# Substitutions in a minibinder against a Kiloniella Rap1a immunity protein

The target was a Rap1a immunity protein domain-containing protein from Kiloniella.

Target sequence: MKYCIALIFVFFCSKAFSTEINNGNELYHACNTEQEDCDRHIQAVYDTLEYRELICPPRSVTSKEVRDILVKKLSENPKTRHKPSIELLMGWLLKLFPCQ

Starting minibinder sequence: QEFFADDEISIEVIKRVAKKLLRDYIDIGREFAEQSGDKDLAEAVEAITDEVIDELLDNLDPDQLYALLSFLFRNFRAFRRLARRAQ

Predicted starting complex, target first:
């Protein structure tokens, strides 16, 4: 019984993501054509990392500036864009806004 | 500069982030069980130890781990809102 909640999360992950942005190429495409989907995807990662204090952006940094930086990173790294979007976003954000 | 090409985020960092988020979801589940009086949920949540979480994360292949993490990021704010309403 103790694995039921964990198994539910794993099962939902495989089904819920069939139409979602999953890699950097899909994210970059969304950022050039479907800006709302781009913003939603980036905001989910950024806001959660900031809330958990895993990143520490300066107070002067806006959400628009963060998105513009990340989209620029996508444009500049075509060879790595095939990687999972979560890996790319987390990697860049953790380096850009360290907490110490 | 090209720090990302040289310093790719490791699977261990990804697992560590996923564990922190899973802890938040588990804590919200505990609060919900307390508010609702659901004894089965309360027992299930209490049984989810660090070892259980570590075993789950260690048994996921990378694609499954990224899918889980994407789910956790996408739903975090909404899940926190649900917990507040249960209070």
């Amino acid at each position: 019984m103790k694995y039921c909640i964990a198994l539910i999360f794993v099962f939902f992950c495989s089904k819920a993501f069939s139409t979602e942005i999953n890699n950097g190429n899909e994210l970059y495409h969304a950022c050039n054509t479907e800006q709302e989907d781009c913003d939603r995807h980036i905001q989910a990662v950024y806001d959660t990392l900031e809330y958990r204090e895993l990143i520490c952006p300066p107070r002067s940094v806006t959400s628009k500036e963060v998105r513009d930086i990340l989209v620029k990173k996508l444009s500049e790294n075509p060879k790595t864009r095939h990687k999972p979007s979560i890996e790319l976003l987390m990697g860049w954000l953790l380096k850009l806004f360290p907490c110490q | 500069q090209e720090f990302f090409a040289d310093d790719e985020i490791s699977i261990e960092v990804i697992k560590r982030v996923a564990k922190k988020l899973l802890r938040d979801y588990i804590d919200i589940g505990r609060e919900f069980a307390e508010q609702s009086g659901d004894k089965d949920l309360a027992e299930a949540v209490e049984a989810i130890t660090d070892e259980v979480i570590d075993e789950l994360l260690d048994n996921l292949d990378p694609d499954q781990l990224y899918a889980l993490l994407s789910f956790l990021f996408r739903n975090f704010r909404a899940f926190r809102r649900l917990a507040r309403r249960a209070q």

All structures and binding effects described here were predicted by computation, and none was measured in the laboratory.

## Ala44Gln and Asn75Tyr

The first variant combined Ala44Gln in helix 2 of the binder with Asn75Tyr in helix 4. Neither original residue had a consistent contact with the target. The pair was predicted to strengthen binding, and this variant replaced the starting design as the reference for further substitutions.

Tyr75 lay against target Phe17, while Gln44 only grazed target Ile5. The new aromatic pairing was a plausible source of the gain, although neither substitution was tested alone.

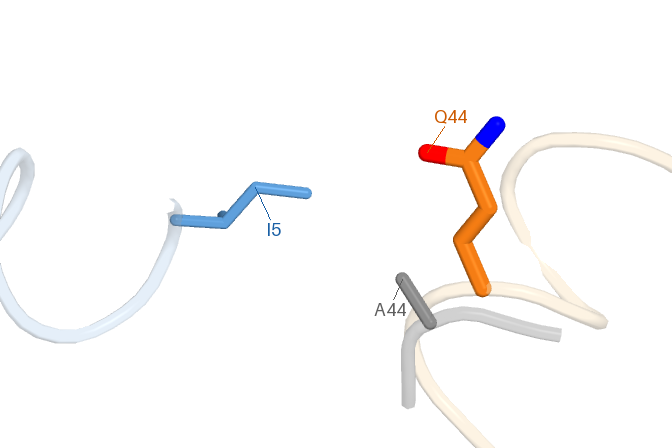
Ala44Gln near target Ile5, with the old side chain in gray, the new one in orange and the target residue in blue. Only one of the repeated predictions is pictured each time, with dashes for its possible hydrogen bonds; a bond that most other predictions lack is treated as absent in the text.

## Ala5Leu, Leu60Lys and Phe71Leu

Two loop substitutions, Ala5Leu and Leu60Lys, accompanied Phe71Leu in helix 4. Ala5 had no regular partner, Leu60 rested on target Val10, and Phe71 touched target Cys13 and Phe17. The combination was predicted to be very harmful and was discarded.

Leu71 met target Phe12, Ala16 and Phe17 in a shifted pose, but neither Leu5 nor Lys60 engaged the target. Replacing a hydrophobic contact with a charge at position 60 may have contributed.

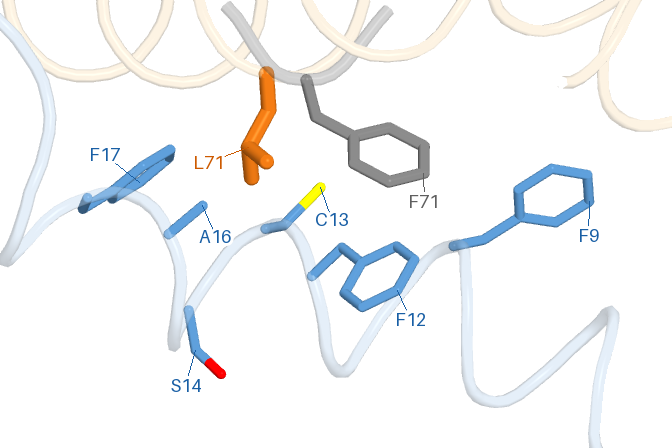
Phe71Leu among target Phe12, Cys13, Ala16 and Phe17.

## Asp24Leu, Phe73Glu and Arg80Tyr

This variant carried Asp24Leu in helix 1 and Phe73Glu and Arg80Tyr in helix 4. Asp24 had formed a salt bridge with target Arg52, and Arg80 had leaned on target Tyr51. Phe73 had occupied a patch formed by target Ala44, Val45, Thr48, Leu49, Ile86 and Met90.

The substitutions were predicted to weaken binding greatly, and the reference stood. The binder could no longer be placed reliably. A carboxylate in a largely nonpolar patch and the loss of the salt bridge were both likely costs.

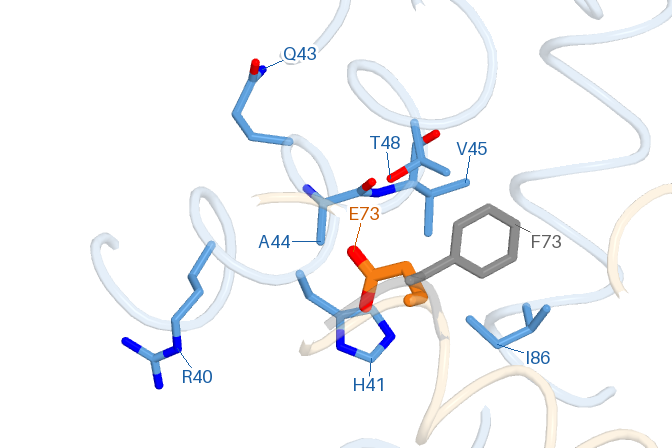
Phe73Glu, laid onto the reference pose, with target Ala44, Val45, Thr48 and Ile86.

## Glu55Gln

Glu55Gln removed the charge from a helix 3 residue that lay against target Tyr3. It was predicted to be harmless, but brought no gain and was not retained. Gln55 made no lasting contact, suggesting that the interaction with target Tyr3 mattered little.

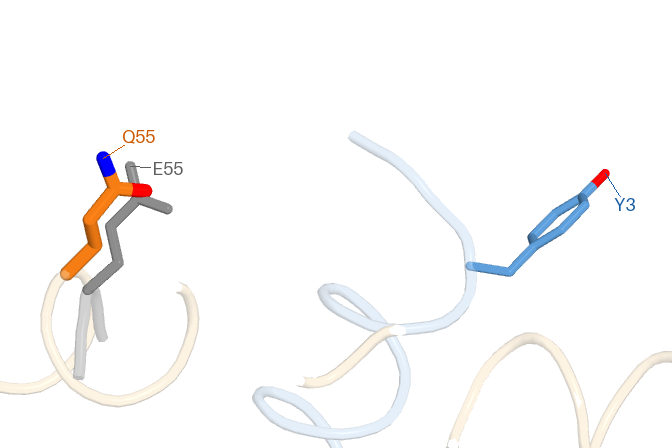
Glu55Gln beside target Tyr3.

## Glu55Gln and Phe76Arg

Glu55Gln, at the residue touching target Tyr3, was next paired with Phe76Arg in helix 4, where the phenyl ring had contacted target Thr48, Tyr51 and Arg52. This pair was predicted to be severely harmful and was rejected.

No dependable model of the complex emerged. Since Glu55Gln alone had been neutral, Phe76Arg was the probable cause: it removed an aromatic ring and would have put a positive charge beside target Arg52.

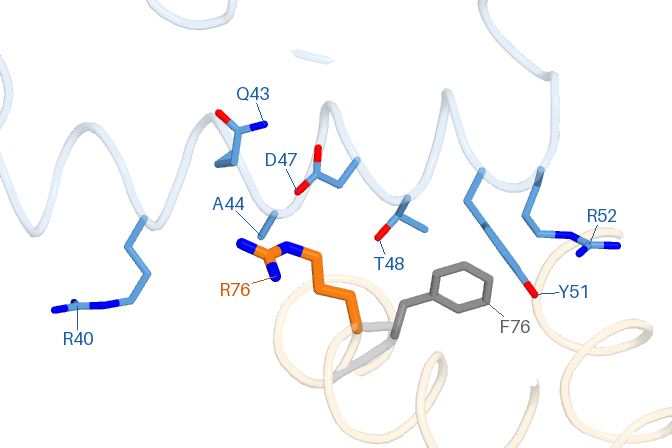
Phe76Arg with target Asp47, Thr48, Tyr51 and Arg52.

## Lys20Arg, Phe73Leu and Phe76Tyr

Lys20Arg in helix 1 was combined with Phe73Leu and Phe76Tyr. Lys20 had touched target Leu54, close to target Arg52. Phe73 had filled the patch around target Val45 and Ile86, and Phe76 had met target Thr48, Tyr51 and Arg52. Together the changes were predicted to weaken binding sharply, so none was kept.

The binder's placement was too uncertain to assign contacts. Leucine may have fitted the patch poorly, and arginine preserved a potentially repulsive charge, but this variant could not separate the effects.

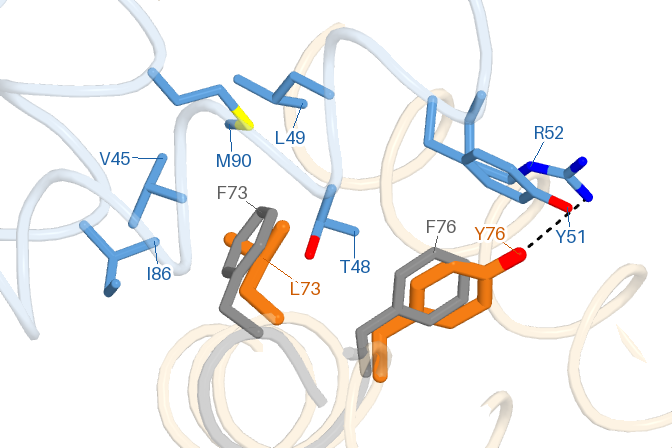
Phe73Leu and Phe76Tyr with target Val45, Thr48, Tyr51, Arg52 and Ile86.

## Lys20Met

Lys20Met replaced the helix 1 lysine that rested on target Leu54 near target Arg52. The substitution was predicted to be helpful, and the variant became the reference.

Met20 packed against both residues. As the pose shifted, binder Ile14 reached target Met90, while binder Phe76 parted from target Arg52. Methionine probably helped by keeping a long, flexible side chain while removing the repulsion between neighboring positive charges.

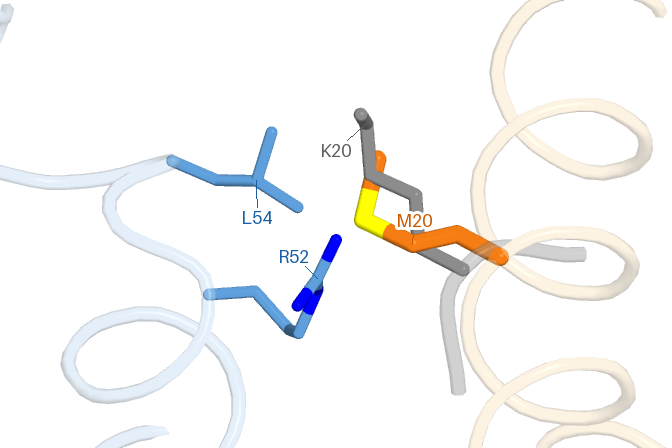
Lys20Met beside target Arg52 and Leu54.

## Phe71Gly

Phe71Gly removed a helix 4 side chain that had no persistent target contact in the new reference. The change was predicted to be harmless, and the reference was unchanged. The pose moved and Gly71 also lacked a partner, consistent with a ring that had contributed little at this stage.

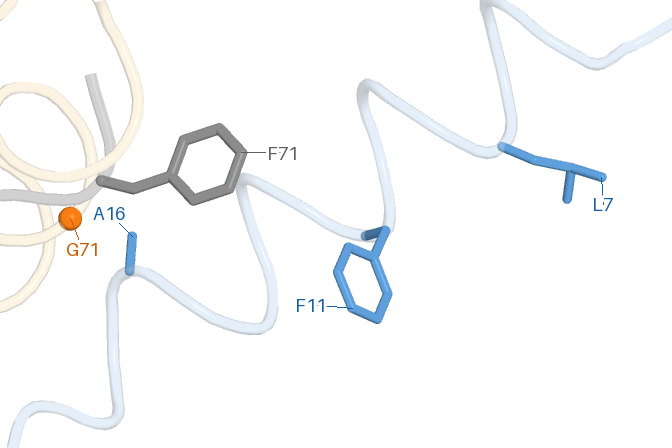
Phe71Gly with target Leu7, Phe11 and Ala16.

## Asp7Glu

Asp7Glu lengthened an acidic loop residue that only brushed target Lys95. It was predicted to leave binding essentially unchanged and was not adopted. In the altered pose Glu7 had no regular partner, so the marginal contact appeared dispensable.

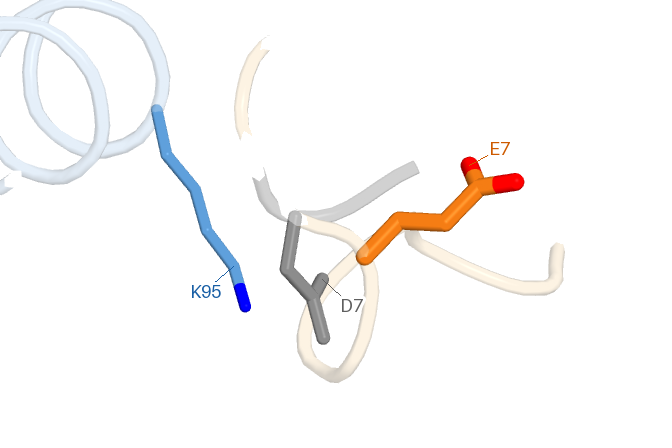
Asp7Glu near target Lys95.

## Leu68Phe and Phe71Trp

Leu68Phe and Phe71Trp enlarged two side chains in helix 4. Leu68 had contacted target Phe11, whereas Phe71 had been unengaged. The pair was predicted to be neutral and was not carried forward.

Phe68 met target Val10, and Trp71 reached target Cys13 and Phe17. However, the binder moved, separating its Ile9 from target Met90 and its Tyr66 from packing against target Glu87. These losses may have offset the new aromatic contacts.

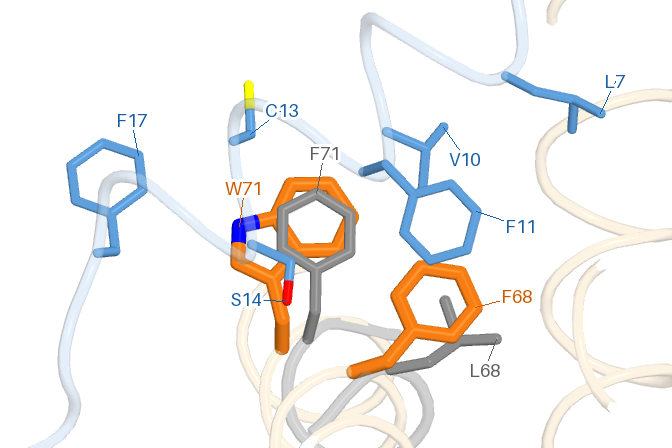
Leu68Phe and Phe71Trp with target Val10, Phe11, Cys13 and Phe17.

## Tyr25Met and Ile26Trp

Tyr25Met and Ile26Trp altered adjacent helix 1 residues, neither of which had consistently touched the target. They were predicted to weaken binding and were set aside.

Trp26 lay on target Ile5 in a changed pose, and Met25 found no partner. The contacts did not explain the loss.

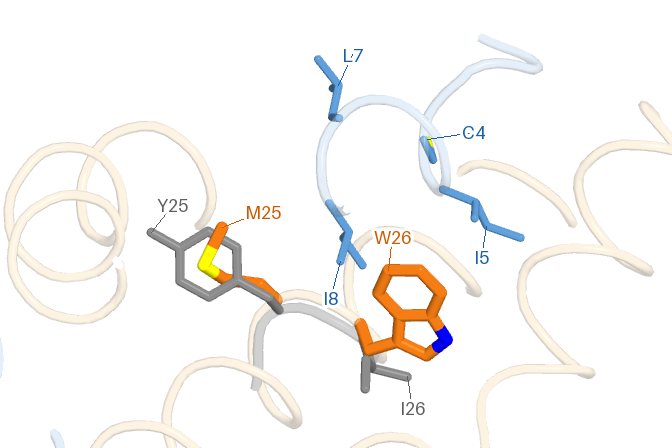
Tyr25Met and Ile26Trp with target Cys4, Ile5, Leu7 and Ile8.

## Phe4Asp

Phe4Asp put an acid in place of a loop aromatic that rested on target Leu94 and Lys95. It was predicted to be harmless, without displacing the reference. The pose shifted and Asp4 held neither contact, implying that packing by this end of the binder added little.

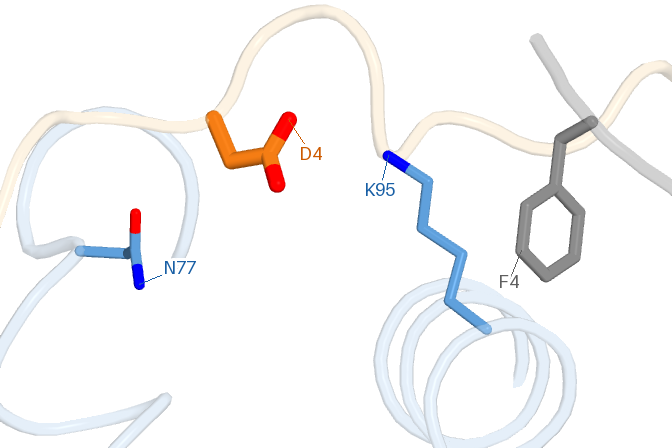
Phe4Asp near target Asn77 and Lys95, with the earlier binder laid onto the new pose.

## Met20Gln and Gln44Glu

Met20Gln was tested with Gln44Glu. Met20 had packed against target Arg52 and Leu54, while Gln44 in helix 2 had no stable partner. The combination was predicted to be harmful, and the reference was retained.

After a change in pose, Gln20 only skimmed those two target residues and Glu44 remained unengaged. A polar amide probably packed less well than methionine, though the added charge at position 44 could also have mattered.

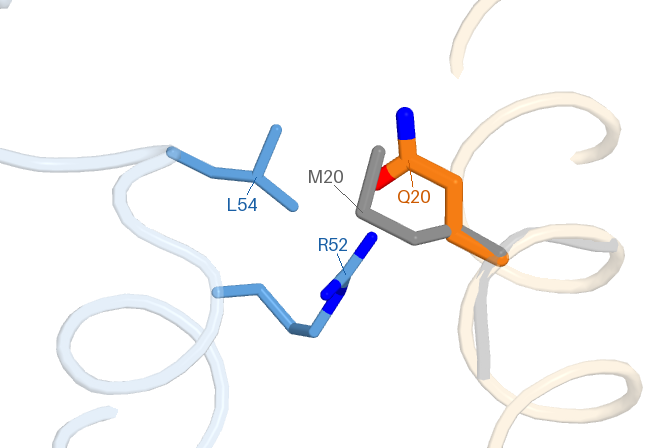
Met20Gln beside target Arg52 and Leu54.

## Phe4Trp

Phe4Trp enlarged the loop ring lying on target Leu94 and Lys95. It was predicted to make no appreciable difference and was not kept. Trp4 retained the contact with target Leu94 as the binder moved. Tolerance of both aspartate and tryptophan suggested that position 4 was peripheral.

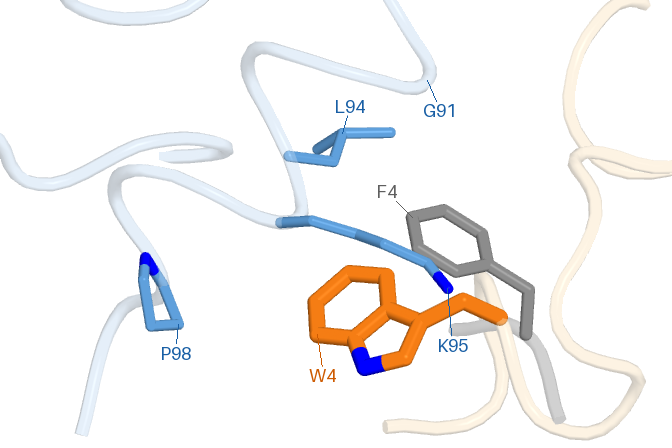
Phe4Trp with target Gly91, Leu94, Lys95 and Pro98.

## Phe76Tyr

Phe76Tyr, now tested alone, added a hydroxyl to the helix 4 ring that touched target Thr48 and Tyr51. It was predicted to strengthen binding and gave the new reference.

Tyr76 kept both contacts and reached target Arg52. In the adjusted pose, binder Phe73 met target Ala44, while binder Asp24 lost its packing against target Arg52. A ring with a polar tip probably suited this partly polar surface. In hindsight, Lys20Arg or Phe73Leu was the likelier cause of the earlier loss involving Phe76Tyr.

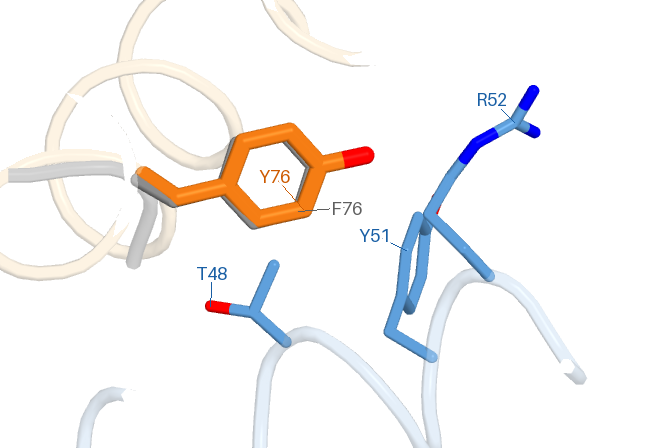
Phe76Tyr with target Thr48, Tyr51 and Arg52.

## Asp7Glu, Phe73Met and Tyr75Asn

Asp7Glu and Phe73Met were combined with the reversion Tyr75Asn. Asp7 had contacted target Lys95, Phe73 the patch around target Val45 and Ile86, and Tyr75 target Phe17. The set was predicted to be harmless overall and was not adopted.

The pose changed, leaving Glu7 and Asn75 without regular partners, while Met73 touched target Val45, Thr48, Ile86 and Met90. Flexible, nonpolar methionine apparently could stand in for the ring, and the Tyr75 contact seemed inessential in this setting.

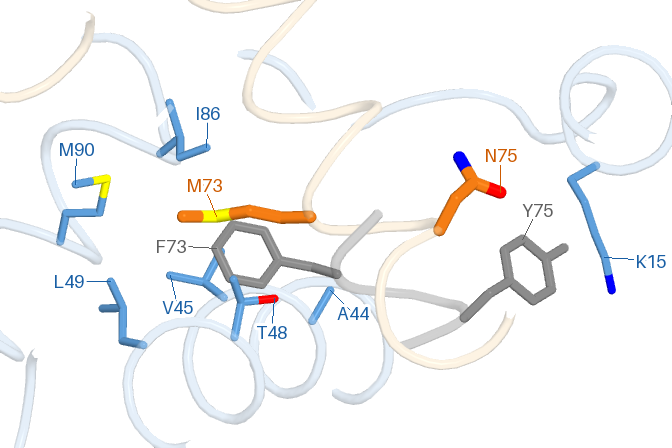
Phe73Met and Tyr75Asn with target Lys15, Val45, Thr48, Ile86 and Met90.

## Ile26Lys, Leu68His and Phe73Met

Ile26Lys in helix 1 accompanied Leu68His and Phe73Met in helix 4. Ile26 and Leu68 had no consistent contacts in the reference, whereas Phe73 covered target Ala44, Val45, Thr48, Leu49, Ile86 and Met90. The combination was predicted to be helpful and was carried forward.

His68 formed a hydrogen bond to the backbone of target Phe11 and lay against target Phe17. Met73 held target Ala44, Val45, Thr48 and Ile86, and Lys26 grazed target Phe12. The binder also moved, bringing its Leu22 and Tyr25 onto target Phe11 and its Leu41 onto target Phe9. The hydrogen bond and broader packing offered a likely explanation, but no single substitution could be credited.

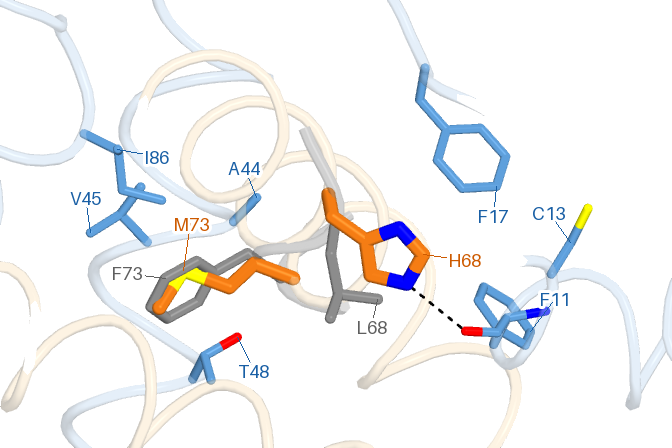
Leu68His and Phe73Met with target Phe11, Phe17, Ala44, Val45, Thr48 and Ile86.

## The final design and the preferences of the target

This last variant was the best overall and was predicted to bind far more strongly than the starting design. It carried Lys20Met, Ile26Lys, Ala44Gln, Leu68His, Phe73Met, Asn75Tyr and Phe76Tyr.

Final sequence: QEFFADDEISIEVIKRVAKMLLRDYKDIGREFAEQSGDKDLAEQVEAITDEVIDELLDNLDPDQLYAHLSFLMRYYRAFRRLARRAQ

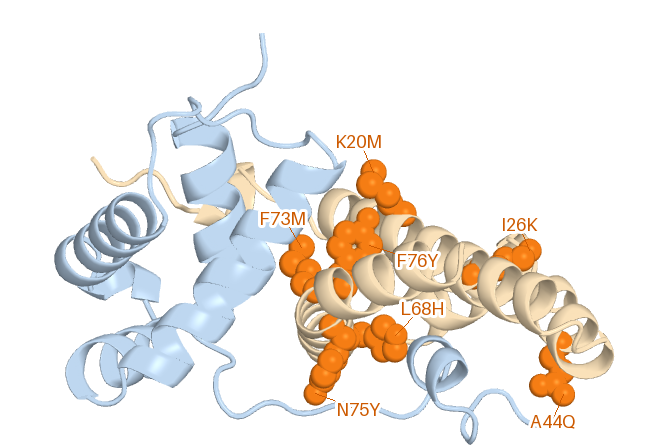
The final complex, with the target in pale blue, the binder in pale orange and the side chains that differ from the start as orange spheres.

The clearest predicted preferences, each supported by a single substitution, lay around target Arg52. At binder position 20, uncharged, hydrophobic methionine was favored over lysine. At position 76, facing target Thr48, Tyr51 and Arg52, an aromatic ring was favored, with tyrosine ahead of phenylalanine. Position 73 accepted phenylalanine or methionine against target Val45 and Ile86. Salt bridges from binder Asp24 to target Arg52 and from binder Arg77 to target Asp47 flanked this core, although neither was tested in isolation.

The predictions also favored a design that covered the target's hydrophobic Ile8, Phe9, Phe11 and Phe12 with nonpolar and aromatic side chains, including binder Leu22, Tyr25, Leu41 and Phe79, with His68 bonding to the target backbone. Contacts in this region varied with the pose, and simply enlarging positions 68 and 71 gained nothing. Single changes at positions 4, 7, 55 and 71 were likewise neutral.

The predictions argued against a positive charge at binder position 20 or 76, beside target Arg52. Less certainly, because these appeared only in combinations, they also disfavored glutamine at position 20 and glutamate or leucine at position 73.